The target is an acyl-CoA thioesterase from Chitinophagaceae.

Target sequence: MGRFEQLITVTEAHCDALQHVNNVVYVQWLQDIAAAHWNSKVPADINASVVWMLRKWEIEYKAQAFPDDVLRIDTWTGNHSAVTWDRHFTITRVVDNQTILTATSVWILIDQQIGKPKRIDEAILNVLA

Starting antibody Fv, with each chain numbered sequentially: VH: QVQLQESGPGLVKPSETLSLTCTVSGFSINKNLWHWVRQAPGKGLEWLGVILGSVWTEYNTPFTSRLTISVDTSKNQFSLKLSSVTAADTAVYYCARLSSRDPDHWGQGTLVTVSS VL: EIVLTQSPDFQSVTPKEKVTITCRASQSVGKALHWYQQKPDQSPKLLIKHASNLESGIPSRFSGSGSGTDFTLTINSLEAEDAATYYCQQRYEYPHTFGQGTKLEIK

Here is the predicted structure of the unmutated complex.
Amino acid sequence: MGRFEQLITVTEAHCDALQHVNNVVYVQWLQDIAAAHWNSKVPADINASVVWMLRKWEIEYKAQAFPDDVLRIDTWTGNHSAVTWDRHFTITRVVDNQTILTATSVWILIDQQIGKPKRIDEAILNVLA
Amino acid sequence: QVQLQESGPGLVKPSETLSLTCTVSGFSINKNLWHWVRQAPGKGLEWLGVILGSVWTEYNTPFTSRLTISVDTSKNQFSLKLSSVTAADTAVYYCARLSSRDPDHWGQGTLVTVSS
Amino acid sequence: EIVLTQSPDFQSVTPKEKVTITCRASQSVGKALHWYQQKPDQSPKLLIKHASNLESGIPSRFSGSGSGTDFTLTINSLEAEDAATYYCQQRYEYPHTFGQGTKLEIK
């Protein structure tokens, strides 16, 4: 299955007054890696014709991350329906392998010209195969 | 206790590569962020870059094309290489462990002079 | 990159007096502003983390305040041993940067 990962270094810019990564910052990182994964594989013609719209997040915060932590974000796709595709995430602290966060998101495929849901066909599924 | 010690040549010719090593005791090199900072004579402190193990580095913008920071885990050391040096690279070079949550640890510093 | 500007560059001071050094950041750094002391031929020594948190072993005459863009280091009753150069540093984002330094000398 298509897996994708990135490293992120936590700085004080990412943190709230308690010196923990702000929970909203995690959501931004999850959206960024999902986009990076898709953009790393998608042919230009497909990318011009469709866009992914977020329907749902399920996020479990398991541990705190702090300034100077280096995190690995892993993402992969799960089950799909006619117009939706599940995406899964983990965030892990590199130095001790502590799981920081797990997440699942549901994305709707949208025809970019019409602005309506589009059926996920084999061409779409094969982008991340 | 924790100690950092810089070592390397004190004199480097222009256009050559400045190479320094920091030997670390008391901490594992792989589990910490390690920094290089320099200070030209009579001038202020200048942050050069940081490394975590062999997986991640960040360099100050002016140095991205000339600076390499690396780790040798077998010797518990990390190193700096600065290529194409000029007299402007004459400075005291410090290795350091800088942490938002833990106390600082700094080496004693080593002067490197770039001169013909 | 975030530029830190200190004021003054130099100050000649009398023992027992209160000394104030300022640091201004070119953009907000929240509380991610740290203060160092450096004596001649020595490594920098961390005094204050996170704008106001005094490091262990640092005399209580040192204090820090501020957030965002404007920060102050205060020495409430100057001792002769406090003659040094003082630097602010931001760790809000990479690259980390230092102020240009403030040199204090004893009259």
């Amino acid at each position: 299955m298509g897996r994708f990962e990135q490293l992120i270094t936590v700085t004080e810019a990412h943190c709230d007054a308690l010196q923990h990564v702000n929970n909203v910052v995690y959501v931004q990182w999850l959206q960024d890696i999902a986009a990076a994964h898709w953009n790393s594989k998608v042919p230009a013609d497909i990318n011009a014709s469709v866009v992914w719209m977020l329907r749902k997040w399920e996020i479990e915060y398991k541990a705190q991350a702090f300034p100077d932590d280096v995190l690995r974000i892993d993402t992969w796709t799960g089950n799909h329906s006619a117009v939706t595709w599940d995406r899964h995430f983990t965030i892990t602290r590199v130095v001790d392998n502590q799981t920081i966060l797990t997440a699942t998101s549901v994305w709707i495929l949208i025809d970019q010209q019409i602005g309506k849901p589009k059926r996920i066909d084999e061409a779409i599924l094969n982008v991340l195969a | 206790q924790v100690q950092l010690q810089e070592s390397g040549p004190g004199l480097v010719k222009p256009s050559e590569t400045l190479s320094l090593t920091c030997t670390v005791s008391g901490f594992s090199i792989n589990k910490n962020l390690w920094h290089w900072v320099r200070q030209a004579p009579g001038k202020g402190l200048e942050w050069l870059g940081v490394i975590l193990g062999s997986v991640w580095t960040e360099y100050n913008t002016p140095f991205t094309s000339r600076l390499t920071i690396s780790v040798d885990t077998s010797k518990n050391q990390f190193s700096l290489k600065l290529s194409s040096v000029t007299a402007a690279d004459t400075a005291v070079y410090y290795c350091a462990r800088l942490s938002s949550r833990d106390p600082d640890h700094w080496g004693q510093g080593t002067l490197v002079t770039v001169s013909s | 990159e975030i530029v830190l500007t200190q004021s003054p560059d130099f100050q000649s001071v009398t023992p027992k007096e209160k000394v104030t050094i300022t640091c201004r950041a070119s953009q907000s750094v929240g509380k991610a502003l740290h203060w160092y002391q450096q004596k001649p031929d020595q490594s920098p020594k961390l005094l204050i983390k996170h704008a106001s948190n005094l490091e262990s072993g640092i005399p209580s005459r040192f204090s820090g305040s501020g957030s965002g863009t404007d920060f102050t280091l205060t020495i409430n009753s100057l001792e002769a041993e406090d003659a040094a150069t003082y630097y602010c540093q931001q760790r809000y984002e990479y690259p980390h940067t230092f102020g240009q330094g403030t040199k204090l000398e004893i009259k």

Nothing here is measured at the bench: the structures and the outcomes alike are computed predictions.

Q: How does the starting design respond to heavy-chain K31→P / light-chain Y92→H?

A: Computed binding goes down, so the starting design remains the baseline. Heavy-chain K31 hydrogen-bonds to the backbone of target V95, while light-chain Y92 rests on target A13 and bonds through its backbone to target T11 and A13. The new design cannot be placed reliably on the target. Proline may distort its loop, or histidine may offer too little packing surface.

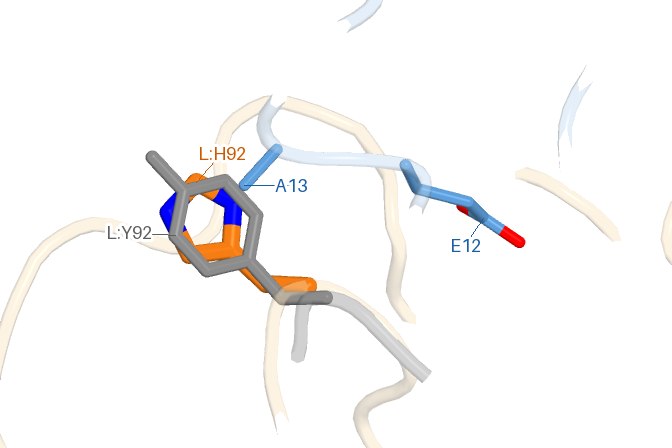
Light-chain Y92→H near target E12 and A13, with the old side chain in gray, the new one in orange and target residues in blue. Only one of the repeated predictions is pictured each time, with dashes for its possible hydrogen bonds; only those that persist from model to model count as bonds in the text.

Q: What does heavy-chain R101→L / light-chain E93→D do?

A: Predicted binding is about the same, and neither change is kept. Leucine preserves the arginine's packing against target F66 and adds target Q19, suggesting that this contact needs no positive charge. Either acid at light-chain 93 only grazes target T11. Heavy-chain W56 picks up target V70 and heavy-chain S100 hydrogen-bonds to target E12, without net benefit.

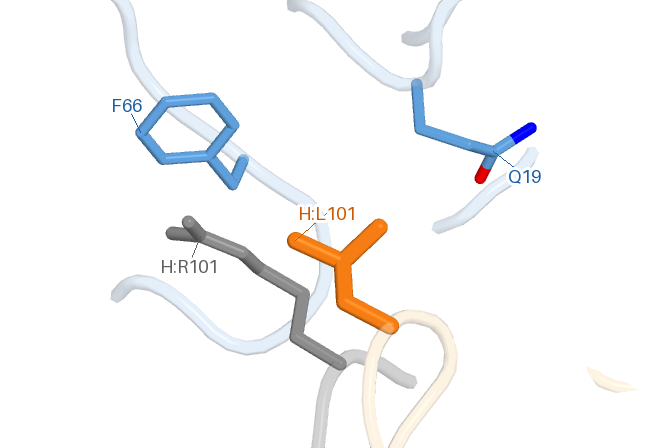
Heavy-chain R101→L beside target Q19 and F66.

Q: What follows from heavy-chain W56→H / light-chain A32→K?

A: This design is predicted to bind worse. In the baseline, heavy-chain W56 lies against target T9 and light-chain A32 against target E12. Lysine might seem a natural partner for that glutamate, but it may be too long for the space, and histidine covers less surface than tryptophan. With no dependable pose, both explanations are tentative.

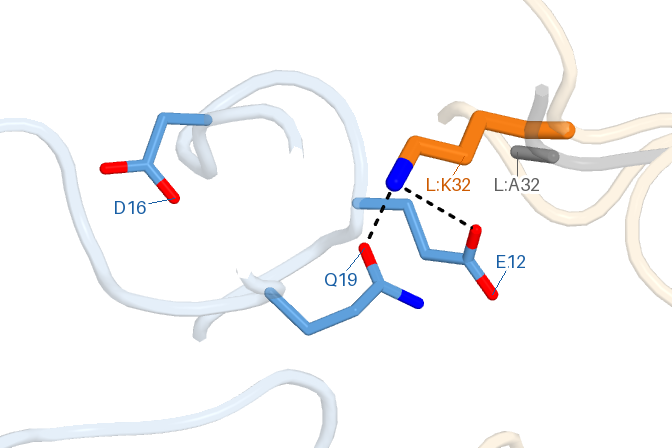
Light-chain A32→K with target E12, D16 and Q19.

Q: How does heavy-chain W56→F / light-chain Y92→L fare?

A: The pair is computed to be unfavorable, and the antibody's placement becomes uncertain. Both replacements are hydrophobic, but smaller than the rings that cover target T9 and A13. Ring size or shape may therefore matter at one or both sites.

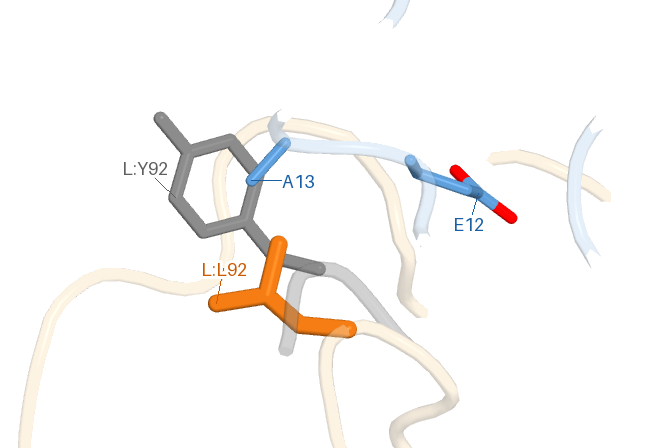
Light-chain Y92→L next to target E12 and A13.

Q: What happens with heavy-chain L33→N / S100→H?

A: The modelled interface improves greatly, and this design becomes the baseline. Heavy-chain N33 only brushes target D68, where leucine packed. Heavy-chain H100 gives up serine's backbone hydrogen bond to target D68, but its ring spans target F66 as well as P67. Nearby, heavy-chain L52 gains target T9 and D68, and heavy-chain V55 gains target V70. This broader packing may explain the result, though neither change can be credited alone.

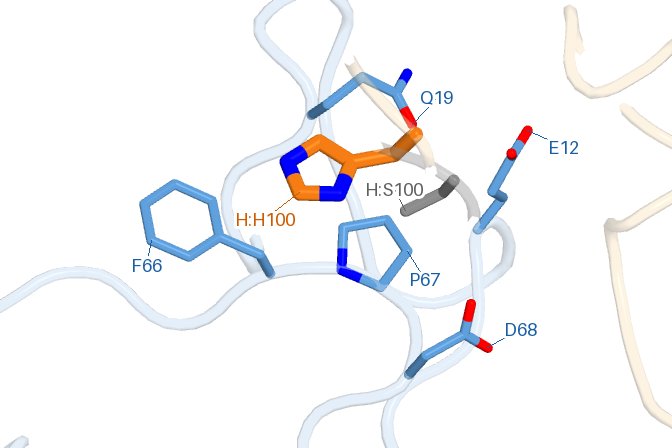
Heavy-chain S100→H among target E12, Q19, F66, P67 and D68.

Q: What is the effect of heavy-chain L52→Y / H100→S?

A: The modelled interface deteriorates, so the baseline stands. Tyrosine keeps leucine's contacts with target D68 and V70 but loses target T9, and heavy-chain V55 leaves target V94. Serine recovers the backbone bond to target D68 while giving up target F66. The bulkier tyrosine may fit poorly in these surroundings.

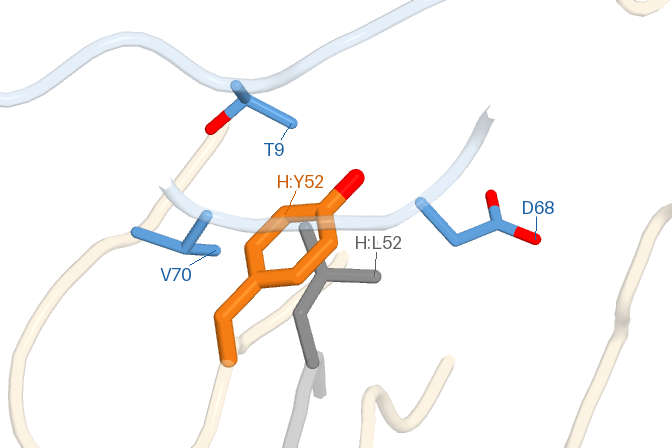
Heavy-chain L52→Y with target T9, D68 and V70.

Q: What comes of light-chain E93→H / Y94→D?

A: Computed binding goes down sharply. In the baseline, light-chain E93 hardly reaches target T11, whereas light-chain Y94 packs against it and hydrogen-bonds to target D68. Aspartate would remove the ring and bring a negative charge toward that acid. This is a plausible cause, but there is no trustworthy pose to check it against.

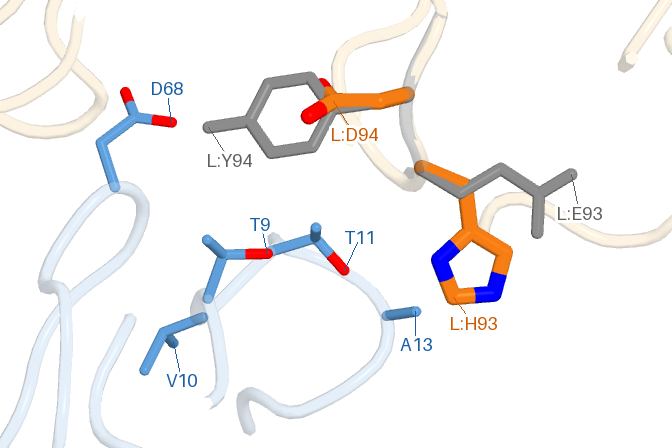
Light-chain E93→H / Y94→D laid onto the earlier design's pose, with target T9, V10, T11, A13 and D68.

Q: And heavy-chain L52→F / light-chain Y94→K?

A: The design is predicted to bind far worse and finds no settled position. Phenylalanine puts a rigid ring where leucine fits against target T9, D68 and V70. Lysine could complement the charge of target D68, but would not reproduce tyrosine's flat face against target T11. Shape may count for more than charge here.

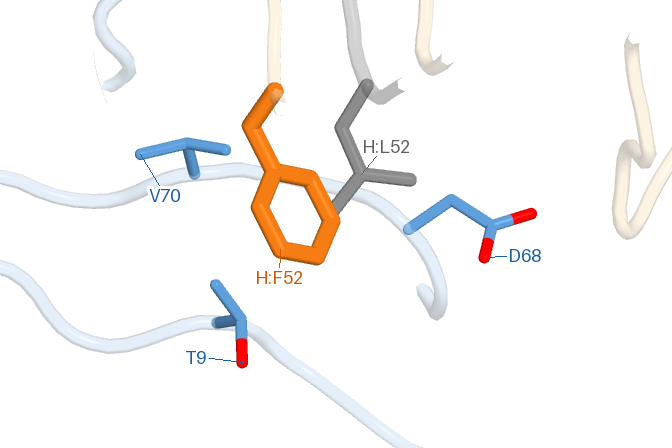
Heavy-chain L52→F near target T9, D68 and V70.

Q: How does heavy-chain H100→S / light-chain Y92→W compare with the baseline?

A: Computed binding goes up, and both changes are carried forward alongside heavy-chain N33. Serine keeps target P67 and trades target F66 for E12. Tryptophan preserves tyrosine's backbone hydrogen bonds to target T11 and A13, and its packing against the latter. The larger ring may cover that small side chain better, though the contacts reveal no clear cause.

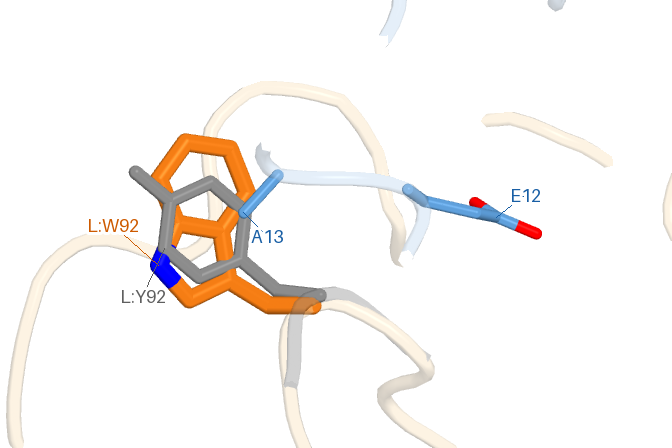
Light-chain Y92→W beside target E12 and A13.

Q: What about heavy-chain L52→Y / T57→S / light-chain G30→S?

A: The combination is computed to be strongly unfavorable and is dropped. Tyrosine stays on target D68 and reaches target V95, but abandons target T9 and V70. Heavy-chain W56 loses target L7, while heavy-chain N33 gains a hydrogen bond to target D68 that apparently cannot compensate. Heavy-chain 57 and light-chain 30 make no lasting target contact before or after, so any effect of theirs is probably indirect.

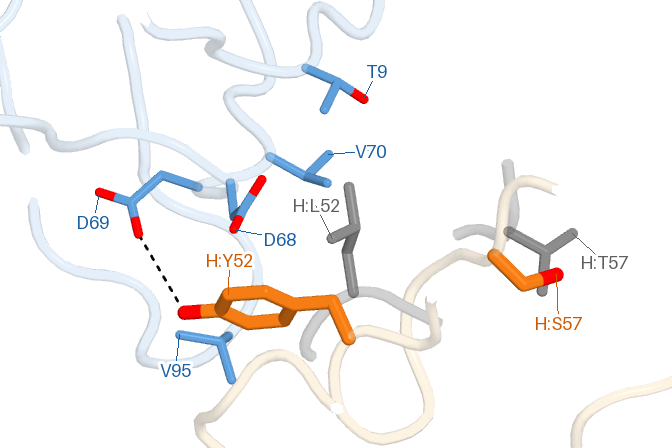
Heavy-chain L52→Y / T57→S with target T9, D68, D69, V70 and V95.

Q: What results from heavy-chain N33→L / L52→Y?

A: Computed binding holds roughly level, leaving the baseline in place. Leucine packs against target D68 as asparagine does, but the pose shifts, and tyrosine lies on target V70 and V94, away from target T9 and D68. Heavy-chain V55 moves from target V70 and V94 to L7, heavy-chain W56 loses target V70, and heavy-chain S100 gains hydrogen bonds to target D68. Gains and losses seem to cancel.

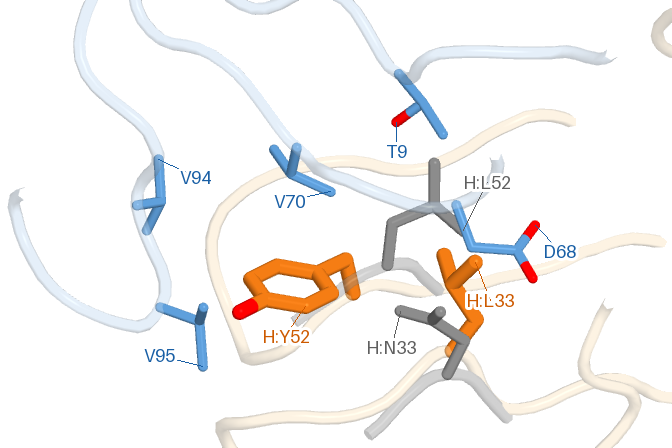
Heavy-chain N33→L / L52→Y, with the old binder laid onto the new pose, near target T9, D68, V70, V94 and V95.

Q: How does heavy-chain W34→L / L52→Y turn out?

A: The modelled interface deteriorates badly. Tyrosine retains only target V70, which heavy-chain V55 and W56 both lose, and the valine also leaves target V94. This happens despite new hydrogen bonds from heavy-chain S100 to target D68 and a salt bridge from heavy-chain R101 to target D69. Neither residue at heavy-chain 34 holds a target contact, but removing the tryptophan may undermine the loop from within.

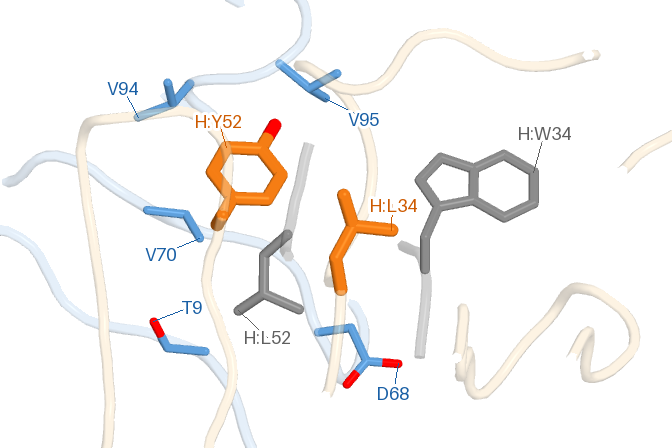
Heavy-chain W34→L / L52→Y with target T9, D68, V70, V94 and V95.

Q: What does heavy-chain N33→L / light-chain G30→S bring?

A: The design is predicted to bind much worse, with no reliable docking. In the baseline, heavy-chain N33 sits against target D68 and light-chain G30 has no persistent partner, so the contacts explain little. The starting design accommodates heavy-chain L33, which casts some suspicion on the serine: glycine may permit a loop shape that serine resists.

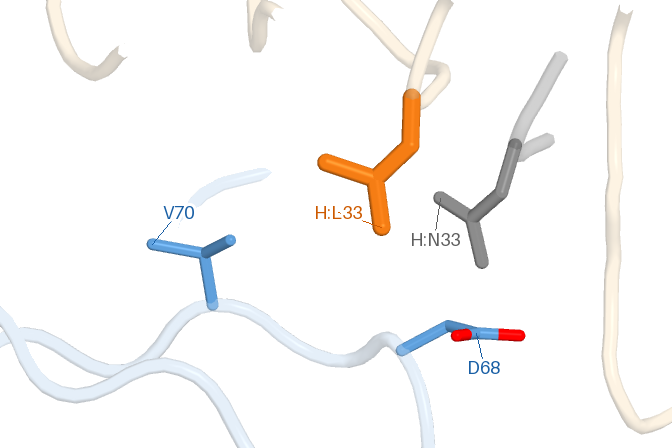
Heavy-chain N33→L near target D68 and V70.

Q: Where does heavy-chain S100→L / light-chain R91→I lead?

A: Computed binding goes down steeply, and the pose is left unresolved. Heavy-chain S100 fits against target E12 and P67, while light-chain R91 packs against the same glutamate and shares a backbone hydrogen bond with it. Surrounding this acid with hydrophobic side chains, while removing a nearby positive charge, is likely to be costly.

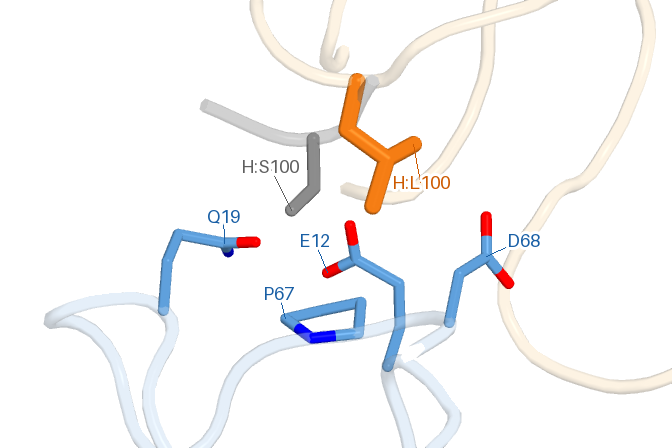
Heavy-chain S100→L among target E12, Q19, P67 and D68.

Q: What is the outcome of heavy-chain L52→Y / light-chain H96→Y?

A: It is computed to be unfavorable, and the baseline stays. Heavy-chain Y52 keeps target V70 but loses T9 and D68, and either ring at light-chain 96 merely skims target D68. Heavy-chain V55 and W56 lose target V70 and L7 respectively. Target E12 loses its hydrogen bond from light-chain H34 but gains one from heavy-chain S100, plus packing from light-chain W92. That serine also bonds to target D68, yet the losses seem to dominate.

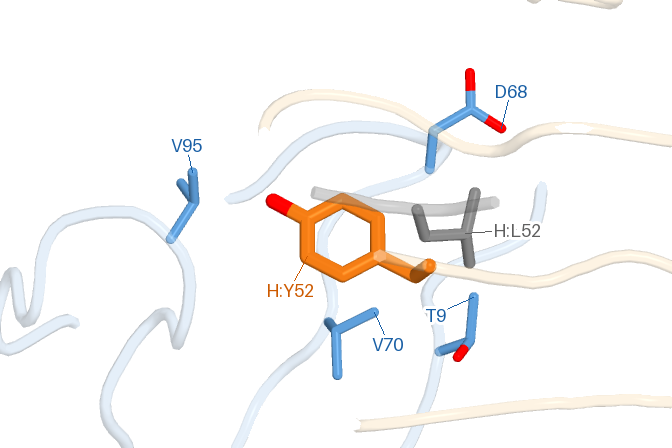
Heavy-chain L52→Y beside target T9, D68, V70 and V95.

Q: What happens with heavy-chain N33→L / L52→Y / light-chain H96→Y?

A: This design is predicted to bind better and becomes the baseline. In a shifted pose, heavy-chain Y52 covers target V70 and V94, while heavy-chain L33 reaches target T9 as well as D68. Heavy-chain V55 and W56 leave target V70, the valine moving to target L7. Backbone hydrogen bonds form from heavy-chain S100 to target D68 and from light-chain W92 to target E12.

The previous design differs only at heavy-chain 33, so leucine helps here, perhaps by taking over the target T9 contact that heavy-chain 52 vacates. The two heavy-chain changes alone are neutral, so light-chain Y96 also contributes, although its marginal contact with target D68, much like histidine's, does not show how.

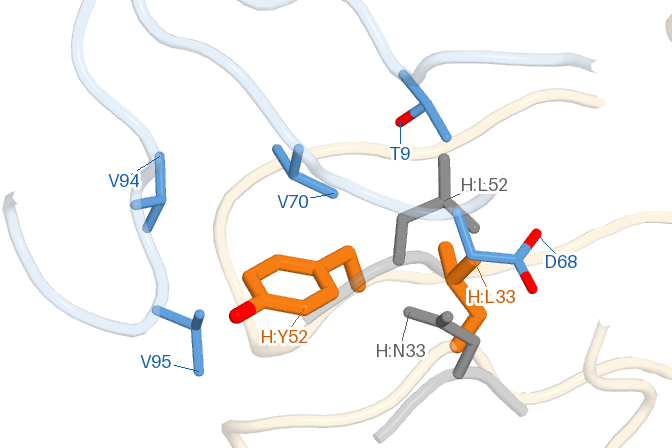
Heavy-chain N33→L / L52→Y near target T9, D68, V70, V94 and V95, with the old binder laid onto the new pose.

Q: How does heavy-chain K31→N / light-chain Y94→R fare?

A: The modelled interface deteriorates markedly, and neither change is kept. Asparagine rests on target V95 just as lysine does. Arginine replaces tyrosine's packing against target T9 and T11 with a hydrogen bond to T9, and heavy-chain L33 loses that threonine too. Heavy-chain S100 gains a hydrogen bond to target E12, but the lost packing probably outweighs it.

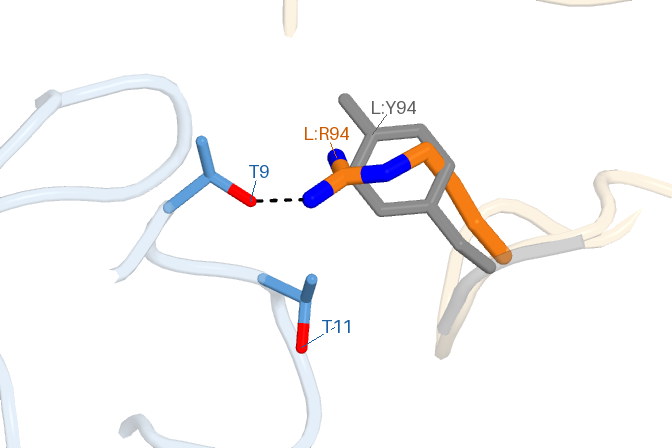
Light-chain Y94→R with target T9 and T11.

The best design overall differs from the start by heavy-chain L52→Y / light-chain Y92→W / H96→Y, with heavy-chain L33 and S100 back at their original identities. It is predicted to bind far better than the start, and its interface is modelled with confidence.

Its sequence is: VH: QVQLQESGPGLVKPSETLSLTCTVSGFSINKNLWHWVRQAPGKGLEWLGVIYGSVWTEYNTPFTSRLTISVDTSKNQFSLKLSSVTAADTAVYYCARLSSRDPDHWGQGTLVTVSS VL: EIVLTQSPDFQSVTPKEKVTITCRASQSVGKALHWYQQKPDQSPKLLIKHASNLESGIPSRFSGSGSGTDFTLTINSLEAEDAATYYCQQRWEYPYTFGQGTKLEIK

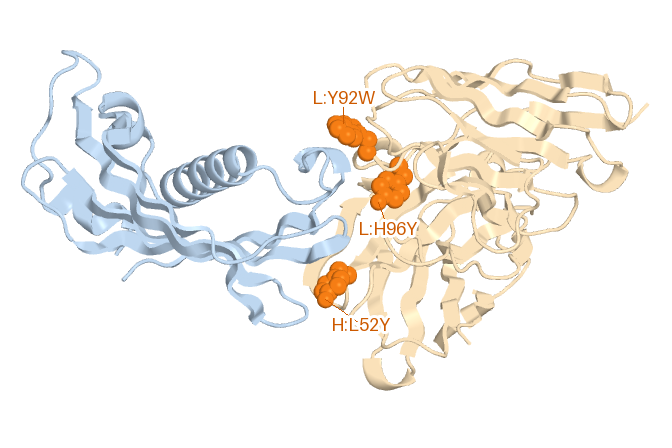
The whole final complex, with the target in pale blue, the binder in pale orange and the side chains that differ from the start as orange spheres.

Against this target, the predictions favor broad rings over the stretch from target L7 to A13: heavy-chain W56 on target L7 and T9, light-chain Y94 on target T9 and T11, and light-chain W92 on target E12 and A13, anchored by backbone hydrogen bonds. Target E12 appears to suit small or polar neighbors, such as light-chain A32 and the hydrogen-bonding light-chain H50. Across target P67 to D69, heavy-chain S100 and R101 supply hydrogen bonds, and the arginine adds a salt bridge, though leucine is tolerated there in an earlier design.

Target V70 and V94 take nonpolar packing, with heavy-chain K31 resting on the adjacent target V95. Tyrosine at heavy-chain 52 is favored over this patch only together with heavy-chain L33 and light-chain Y96; every design pairing it with heavy-chain N33 is predicted to bind worse.

The remaining warnings are less certain because the changes come in groups. The predictions disfavor charged residues at light-chain 94, smaller side chains at heavy-chain 56 and light-chain 92, lysine or aliphatic replacements around target E12, and changes to heavy-chain W34 or light-chain G30, which may shape the binding loops without holding the target themselves.